Substitutions in an antibody Fv against a Rhodospirillales monooxygenase family protein

The target, an antibiotic biosynthesis monooxygenase family protein: MAIARIWSCRADPKDPDAYPRHFRDKVLPELDTIPGFLGAMLMRRDLDGAIEYTVLTRWVSLDVIRRFTGRDVNAAVVHPDIAVALIDYDQTVTHSEIVEKVWSSR

The starting Fv: VH: EVQLVQSGAEVKKPGESLKISCKGSGYTFTSRSIGWVRQMPGKGLEWMGVINPDNSGTRYSPSFQGQVTISADKSISTAYLQWSSLKASDTAMYYCARGLYGSGRGVSFRGLDVWGKGTTVTVSS VL: QSVLTQPPSASGTPGQRVTISCSGSSSNFGSFHVYWYQQLPGTAPKLFIYRNDRRPSGVPDRFSGSKSGTSASLAISGLRSEDEADYYCAAQDKSLPSWVFGTGTKVTVL

Co-folded model of the target and the binder:
């Protein structure tokens, strides 16, 4: 069963591209090397004094995810360089079984 | 102006229950987290926990997990700190404070930009 | 006991520079920003520094913050009698996990 892994952070509006650049240049290339990674979405919502970025990654199983997270599958994996550039970020992530996936062409 | 107005001082006996309040005004109450901070007489500041009033998500300091309940009623822009059975060691000043940033779906906060004046709680026999 | 440690007191004469240290660890300052609060006697704390070195509107520019490695500091240049207060550093700690306040430093103006 496919798994959605969901994580969010808050970025400084004065440096709005820091996280999207990190995601494109560091996160995605690493994920693309992992067998069982199925894809990702990076989403943005503007907040009062912050930008919320949410990452949804799709995976074939929790076992695949556990191999790259190590000890605690629910722990967020956040590189120190981006951590200091963010206002804050989720320490843990959520996992959900994907029971339906639909793309509309209309 | 952005304000957090806390309920008045409380004098209680051990074993009694208590619920103190923190009413926000001058901003969209659900946009920011509310944190609670204890200061025992002559002591420093202790973080107790936080609530995101938009989704009622809470997070407690390990020292306070199971010791207090943090809640909010967003229809009246009010957060609460509650004890089911007070102890003499609960005698302290209790502050509420607002998160510096919009919380989104988060249940943690960084920085506390607006503080209430505090509620003194005295628990003695 | 993973606490941000500050000296209990610091002092200076009017016009002097006073620096308050805050000692942390990799579980807090290694990953997270430092915040500083001033608490005047009998009043609620007030945010003076956020994200290591930024000042909220209304905080004088004679207050400055820095973080290097696992240490942070708050500097008060041009010390004034109104600066006599308790000062607390604060940060998130991922090993507790919790937000934590430092032990506090009482600044006295001589």
């Amino acid at each position: 069963m496919a798994i959605a892994r969901i994580w969010s952070c808050r970025a400084d509006p004065k440096d709005p591209d820091a996280y999207p650049r990190h995601f494109r240049d560091k996160v995605l290339p690493e994920l693309d090397t992992i067998p069982g990674f199925l894809g990702a979405m990076l989403m943005r919502r503007d907040l009062d004094g912050a930008i919320e970025y949410t990452v949804l990654t799709r995976w074939v199983s929790l076992d695949v995810i556990r191999r790259f997270t190590g000890r605690d599958v629910n722990a967020a994996v956040v590189h120190p360089d981006i951590a200091v550039a963010l206002i804050d970020y989720d320490q843990t992530v959520t996992h959900s079984e994907i029971v339906e996936k639909v793309w509309s062409s209309r | 102006e952005v304000q957090l107005v806390q309920s008045g001082a409380e004098v209680k006996k051990p074993g009694e229950s208590l619920k103190i309040s923190c009413k926000g005004s001058g901003y969209t109450f659900t946009s920011r987290s509310i944190g609670w901070v204890r200061q025992m007489p002559g002591k420093g500041l202790e973080w107790m926990g936080v609530i995101n009033p938009d989704n009622s998500g809470t997070r407690y300091s390990p020292s306070f997990q199971g010791q207090v309940t943090i809640s909010a009623d967003k229809s009246i822009s009010t957060a609460y700190l509650q004890w089911s059975s007070l102890k003499a060691s609960d005698t302290a000043m209790y502050y509420c404070a607002r998160g510096l940033y919009g919380s989104g779906r988060g249940v943690s906060f960084r920085g506390l930009d607006v503080w209430g004046k505090g509620t003194t709680v005295t628990v003695s026999s | 006991q993973s606490v941000l440690t500050q000296p209990p007191s610091a002092s200076g004469t009017p016009g002097q520079r006073v620096t308050i240290s805050c000692s942390g660890s990799s579980s807090n300052f290694g990953s997270f920003h430092v915040y500083w609060y001033q608490q005047l006697p009998g009043t609620a704390p007030k945010l003076f520094i956020y994200r290591n070195d930024r000042r909220p509107s209304g905080v004088p520019d004679r207050f400055s913050g820095s973080k290097s490695g696992t240490s942070a500091s708050l500097a008060i240049s041009g010390l004034r009698s109104e600066d006599e207060a308790d000062y607390y550093c604060a940060a998130q700690d991922k090993s507790l996990p919790s937000w934590v306040f430092g032990t506090g430093t009482k600044v006295t103006v001589l």

The site on the target spans strand residues such as Arg10, Glu52, Ile87 and Asp88, loop residues including Asp12 and Asp48, and the helical Ala83 and Val84. At the start, VH Arg32 and VH Arg110 form salt bridges with Asp48 and Asp88, while CDR-H3 hydrogen-bonds through its backbone to Asp48 and Glu52. VL Arg51 and VL Arg54 pair with Asp12, and CDR-L1 lies against Val84, Tyr89 and Gln91.

All structures and outcomes here come from computed predictions, not from measurements. Binder residues are marked VH or VL and numbered sequentially along each chain, and residues without a chain label belong to the target. Each step is made on the running best and compared with it.

Step 1. Q: What does VH Arg32Ser do in CDR-H1? A: Computed binding goes down, so the starting design remains the running best. The arginine forms a salt bridge with Asp48, and the serine variant cannot be placed reliably on the target. Serine is short and uncharged, so losing that charge pair is a likely cause.

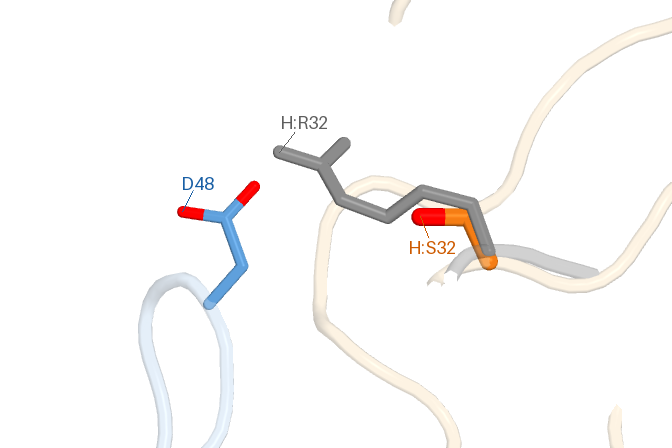
VH Arg32Ser beside Asp48, with the old side chain in gray, the new one in orange and target residues in blue. Only one of the repeated predictions is pictured each time, with dashes for its possible hydrogen bonds; a bond that most other predictions lack is treated as absent in the text.

Step 2. Q: How does VH Gly106Ala, in CDR-H3, fare? A: It is expected to enhance affinity and is carried forward. The glycine only grazes Glu52, whereas the alanine also brushes Arg10 and Asp90. These contacts are faint, so the benefit may come partly from alanine restricting a flexible loop.

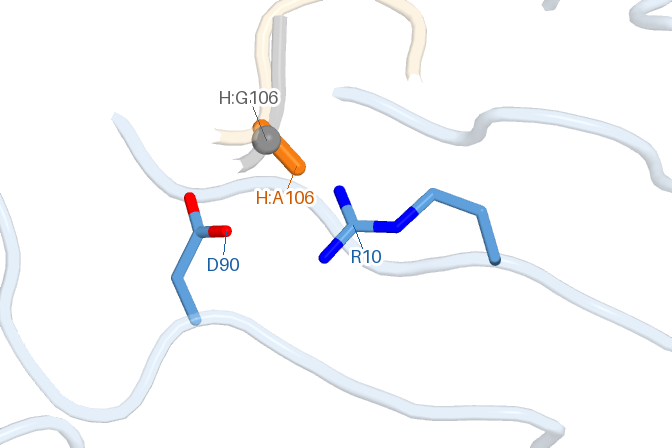
VH Gly106Ala with Arg10 and Asp90.

Step 3. Q: What follows from VH Gly102Leu, in the same loop? A: Computed binding drops sharply, and the glycine stays. It makes a backbone-to-backbone hydrogen bond with Asp48, while the leucine variant has no dependable pose. Such a bond requires the main chains to come close, probably leaving too little room for a branched side chain.

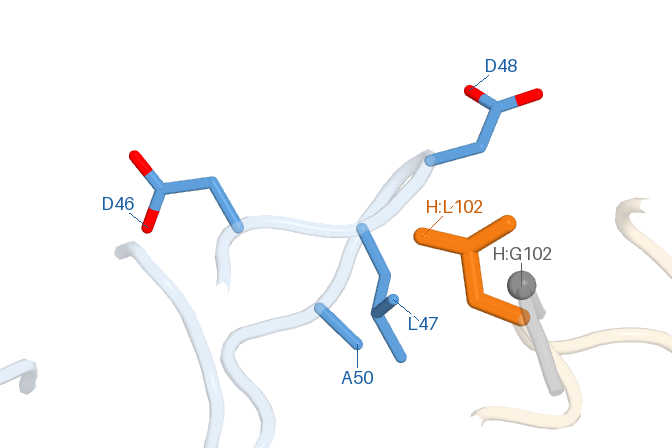
VH Gly102Leu, overlaid on the earlier design's pose, with Asp46, Leu47, Asp48 and Ala50.

Step 4. Q: What happens when CDR-H3 takes VH Tyr101Phe, Ser103Gly, Phe109Tyr and Arg110Tyr together? A: The set is expected to reduce affinity and is dropped. VH Phe101 keeps the tyrosine's contact with Ile87 but not with Gly49. VH 103 still only skims the target, and VH 109 makes no lasting contact either way. VH Tyr110 rests on Asp88 in place of a salt bridge, and no longer puts a positive charge beside Arg10. Elsewhere, VL gains contacts with Ala85, Tyr89 and Gln91, but VH Arg105 loses its packing on Ser8 and its salt bridge with Asp90. No single substitution can be blamed.

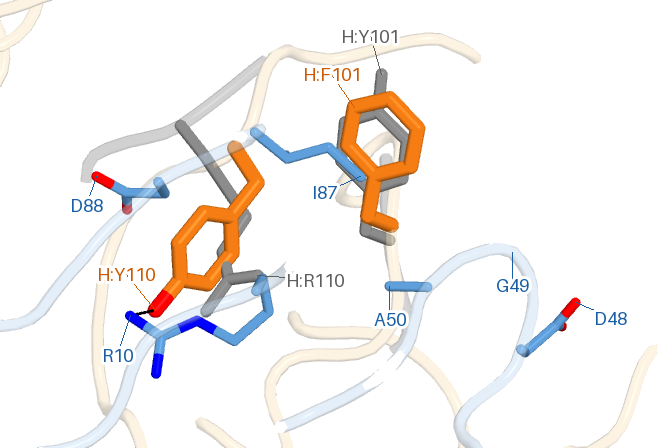
VH Tyr101Phe and VH Arg110Tyr with Arg10, Asp48, Gly49, Ala50, Ile87 and Asp88.

Step 5. Q: What is the effect of VL Ser31Leu in CDR-L1? A: Computed binding is essentially unchanged, and the serine is kept. Both residues make only glancing contact with Ala83 and Tyr89, so the larger hydrophobic side chain apparently finds nothing to fill.

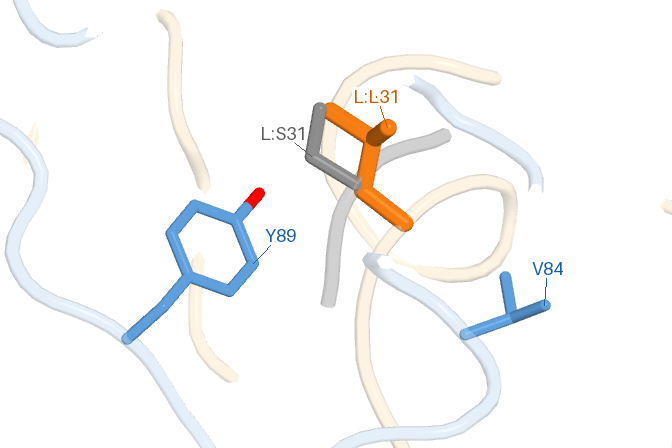
VL Ser31Leu with Val84 and Tyr89.

Step 6. Q: How does VH Arg32Lys compare with the running best? A: Predicted affinity stays about level, so the arginine remains. Lysine preserves the salt bridge with Asp48 and also packs against it. Taken with the serine result, this suggests that the position needs a long, positively charged side chain, and that either of the two will serve.

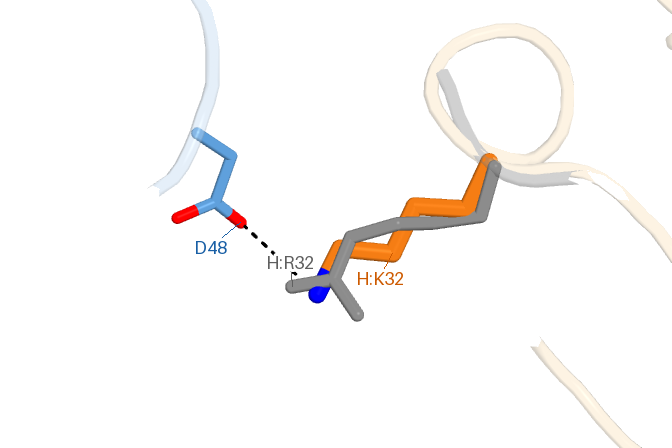
VH Arg32Lys with Asp48.

Step 7. Q: What comes of reversing a CDR-H3 charge with VH Arg110Asp? A: Computed binding goes up, giving a new running best. The arginine pairs with Asp88 but also sits near the like charge of Arg10. Aspartate gives up the Asp88 bridge and forms one with Arg10, and the backbone of VH Gly102 gains a hydrogen bond to Arg10 too. Turning a repulsion into an attraction plausibly outweighs the lost pair.

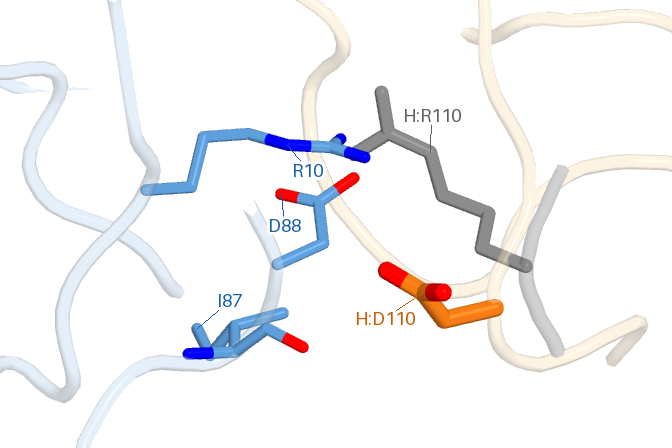
VH Arg110Asp with Arg10, Ile87 and Asp88.

Step 8. Q: And VH Ser103Asp, also in CDR-H3? A: This is expected to reduce affinity greatly and is discarded. The serine lightly touches Arg10, Leu47 and Glu52, and the aspartate variant yields no trustworthy pose. Although Arg10 is a possible partner, a carboxylate here may be repelled by Glu52 or poorly solvated beside Leu47.

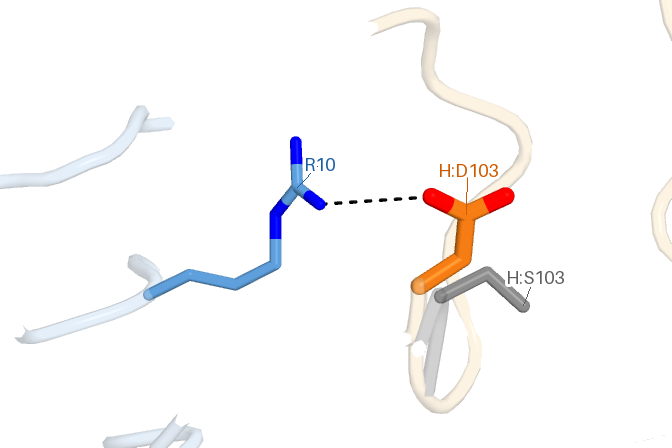
VH Ser103Asp with Arg10.

Step 9. Q: What does VH Tyr101Asp do? A: Computed binding falls steeply, and the tyrosine is retained. Its ring lies against Ala50 and Ile87, whereas with aspartate the position of the Fv becomes uncertain. A short, charged side chain is probably a poor match for these nonpolar neighbours.

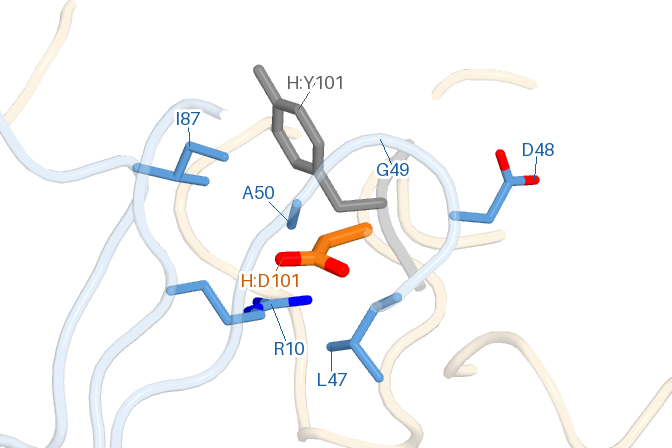
VH Tyr101Asp, overlaid on the earlier design's pose, with Arg10, Leu47, Asp48, Gly49, Ala50 and Ile87.

Step 10. Q: How does the interface respond to VH Arg105Gln in CDR-H3? A: Computed binding goes down, so the running best holds. The arginine hydrogen-bonds to Ser8, packs against Ser8 and Glu52, and forms a salt bridge with Asp90. Glutamine keeps only the backbone hydrogen bond to Glu52. The arginine's reach and charge both seem to suit this acidic patch.

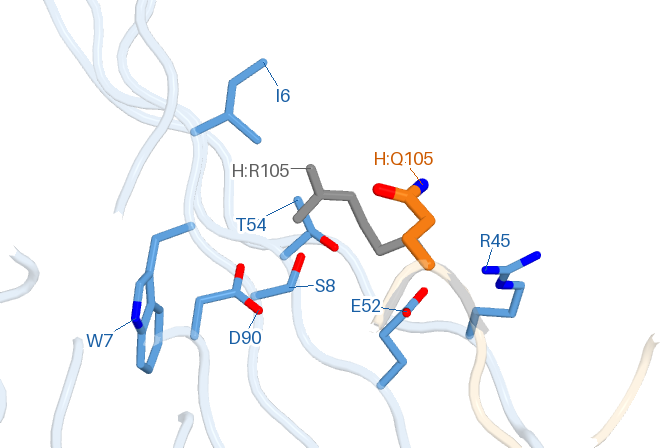
VH Arg105Gln with Ile6, Trp7, Ser8, Arg45, Glu52, Thr54 and Asp90.

Step 11. Q: What is the result of VL Phe32Pro in CDR-L1? A: The substitution is expected to enhance affinity and joins the running best. Phenylalanine lies on Tyr89 and Gln91, while proline sits against the helical Ala83 and Val84 instead. VH Ser31 gains a hydrogen bond to Asp48, and VL Arg51 stops packing on Ile87. The compact ring may fit the small nonpolar helix residues well, and may also steady the loop.

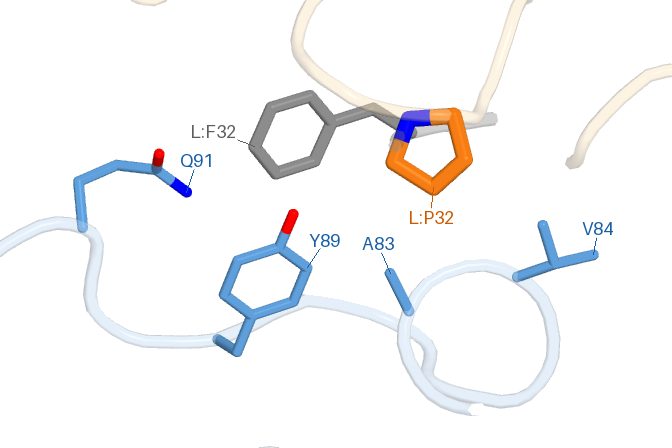
VL Phe32Pro with Ala83, Val84, Tyr89 and Gln91.

Step 12. Q: What about VH Gly104Pro in CDR-H3? A: A large fall in computed binding rules it out. The glycine just reaches Arg45, Leu47 and Glu52, and no reliable pose emerges with proline. Those light contacts explain little, but proline may forbid a backbone shape that the loop needs.

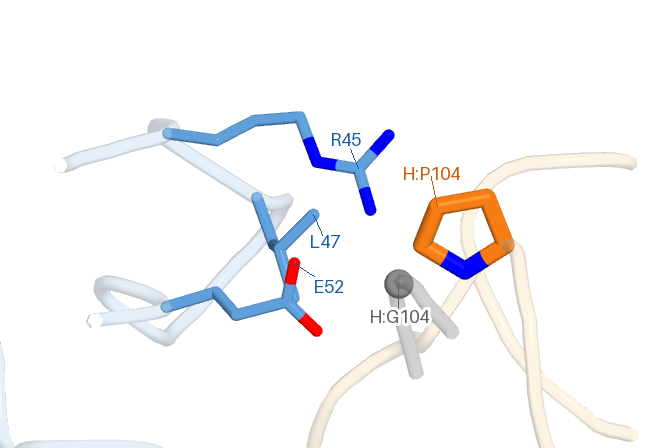
VH Gly104Pro with Arg45, Leu47 and Glu52.

Step 13. Q: How does VH Tyr101Glu turn out? A: It is expected to reduce affinity and is not kept. The tyrosine now rests on Ile87, and glutamate touches Gly49 and Ala50 as well. VL Arg51 regains Ile87 but loses its hydrogen bond to the Ala85 backbone, and the VH Ser31 bond to Asp48 and the VH Asp110 bridge to Arg10 both disappear. Glutamate's longer chain may pack better than aspartate's, but negative charge still seems unwelcome.

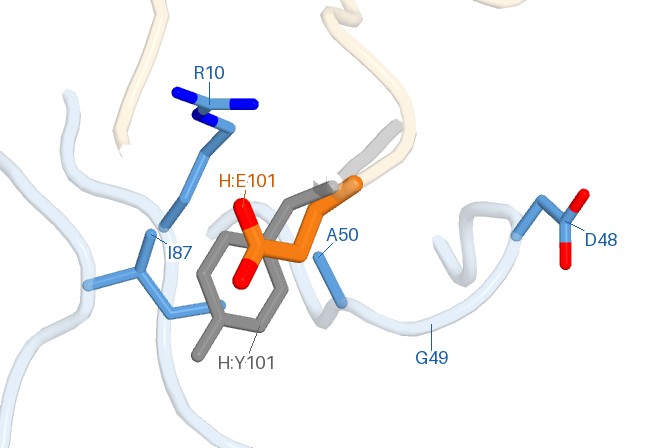
VH Tyr101Glu with Arg10, Asp48, Gly49, Ala50 and Ile87.

Step 14. Q: What is the combined effect of VH Arg32Lys, VH Tyr101Thr, VH Ser108Thr and VL Ser31Gly? A: Computed binding goes up, and all four are carried forward. VH Lys32 keeps the Asp48 salt bridge and adds packing. VH Thr101 leaves Ile87 to pack on Gly49 and hydrogen-bond to Arg10. VH Thr108 loses the serine's hydrogen bond to Arg10 and only grazes Arg10 and Asp88, and VL 31 has no lasting contact before or after.

Elsewhere, VL His33 and VL Arg51 now pack on Ile87, and VL Arg54 nears the like charge of Lys14. The VH Ser31 bond to Asp48, the VH Asp110 bridge to Arg10 and the VL Pro32 contact with Ala83 are lost. The lysine was neutral alone on an earlier design, and the gain cannot be assigned to any one substitution.

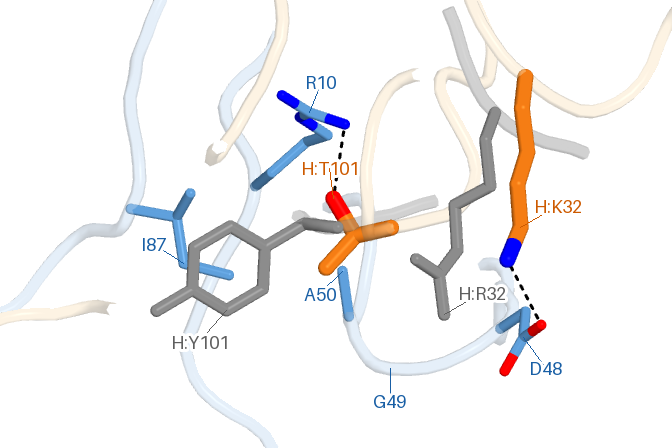
VH Tyr101Thr and VH Arg32Lys with Arg10, Asp48, Gly49, Ala50 and Ile87.

Step 15. Q: What does VL Leu96Asn do in CDR-L3? A: Computed binding hardly moves, and the leucine stays. Neither side chain is in steady contact with the target, which is probably why the change in polarity matters so little.

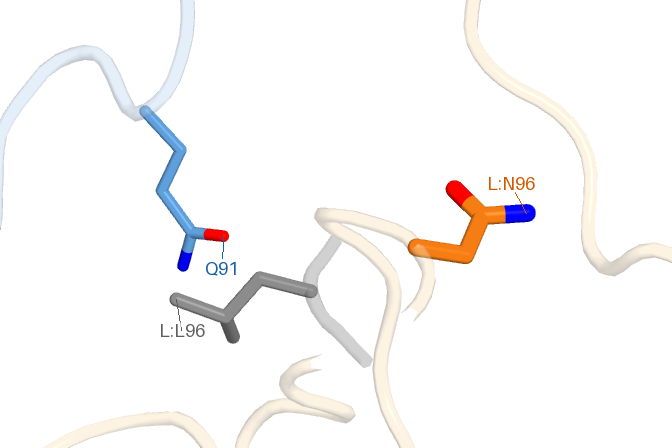
VL Leu96Asn with Gln91.

Step 16. Q: How does VH Thr101Ile fare? A: It is expected to reduce affinity, so the threonine remains. Isoleucine packs more widely, on Arg10, Gly49, Ala50 and Ile87, and VH Arg105 regains a salt bridge with Asp90. However, isoleucine has no hydroxyl to hydrogen-bond with Arg10. In this setting, that bond or threonine's smaller size appears to be worth more than extra packing.

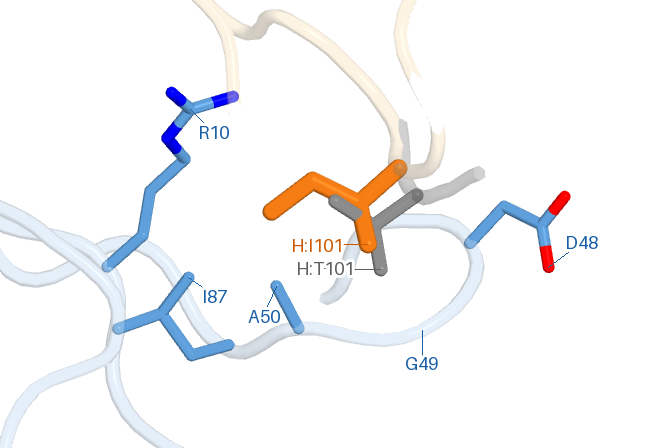
VH Thr101Ile with Arg10, Asp48, Gly49, Ala50 and Ile87.

The best design overall is the one from step 14: VH: EVQLVQSGAEVKKPGESLKISCKGSGYTFTSKSIGWVRQMPGKGLEWMGVINPDNSGTRYSPSFQGQVTISADKSISTAYLQWSSLKASDTAMYYCARGLTGSGRAVTFDGLDVWGKGTTVTVSS VL: QSVLTQPPSASGTPGQRVTISCSGSSSNFGGPHVYWYQQLPGTAPKLFIYRNDRRPSGVPDRFSGSKSGTSASLAISGLRSEDEADYYCAAQDKSLPSWVFGTGTKVTVL

It carries VH Arg32Lys, Tyr101Thr, Gly106Ala, Ser108Thr and Arg110Asp, along with VL Ser31Gly and Phe32Pro. Its computed binding is far above that of the start, although the modelled interface is only moderately certain.

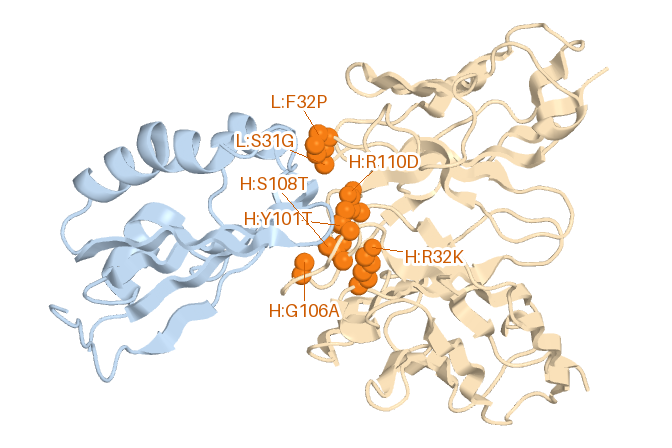
The whole final complex, with the target in pale blue, the binder in pale orange and side chains that differ from the start as orange spheres.

What does this target want from a binder? The predictions favor a long positive side chain at VH 32 for Asp48, and arginine at VH 105, which finally packs on Glu52 and hydrogen-bonds to Thr54. Around Arg10 they favor alanine over glycine at VH 106 and threonine over isoleucine at VH 101. Aspartate is preferred to arginine at VH 110. It ends up against Ile87 without its salt bridge, so removing the positive charge may be part of its value.

On VL, the predictions favor proline at position 32, against Val84. VL His33 bonds to the Leu86 backbone, VL Arg51 and VL Arg54 pair with Asp12, and VL His33 and VL Arg51 cover Ile87, though none of these three is tested by substitution. VL 31 and VL 96 appear tolerant.

The predictions also favor keeping glycine at VH 102 and VH 104, where CDR-H3 meets the target's Leu47 and Asp48 region. They argue against bulk at VH 102, proline at VH 104, acidic side chains at VH 101 or VH 103, and removing the positive charge at VH 32 or VH 105.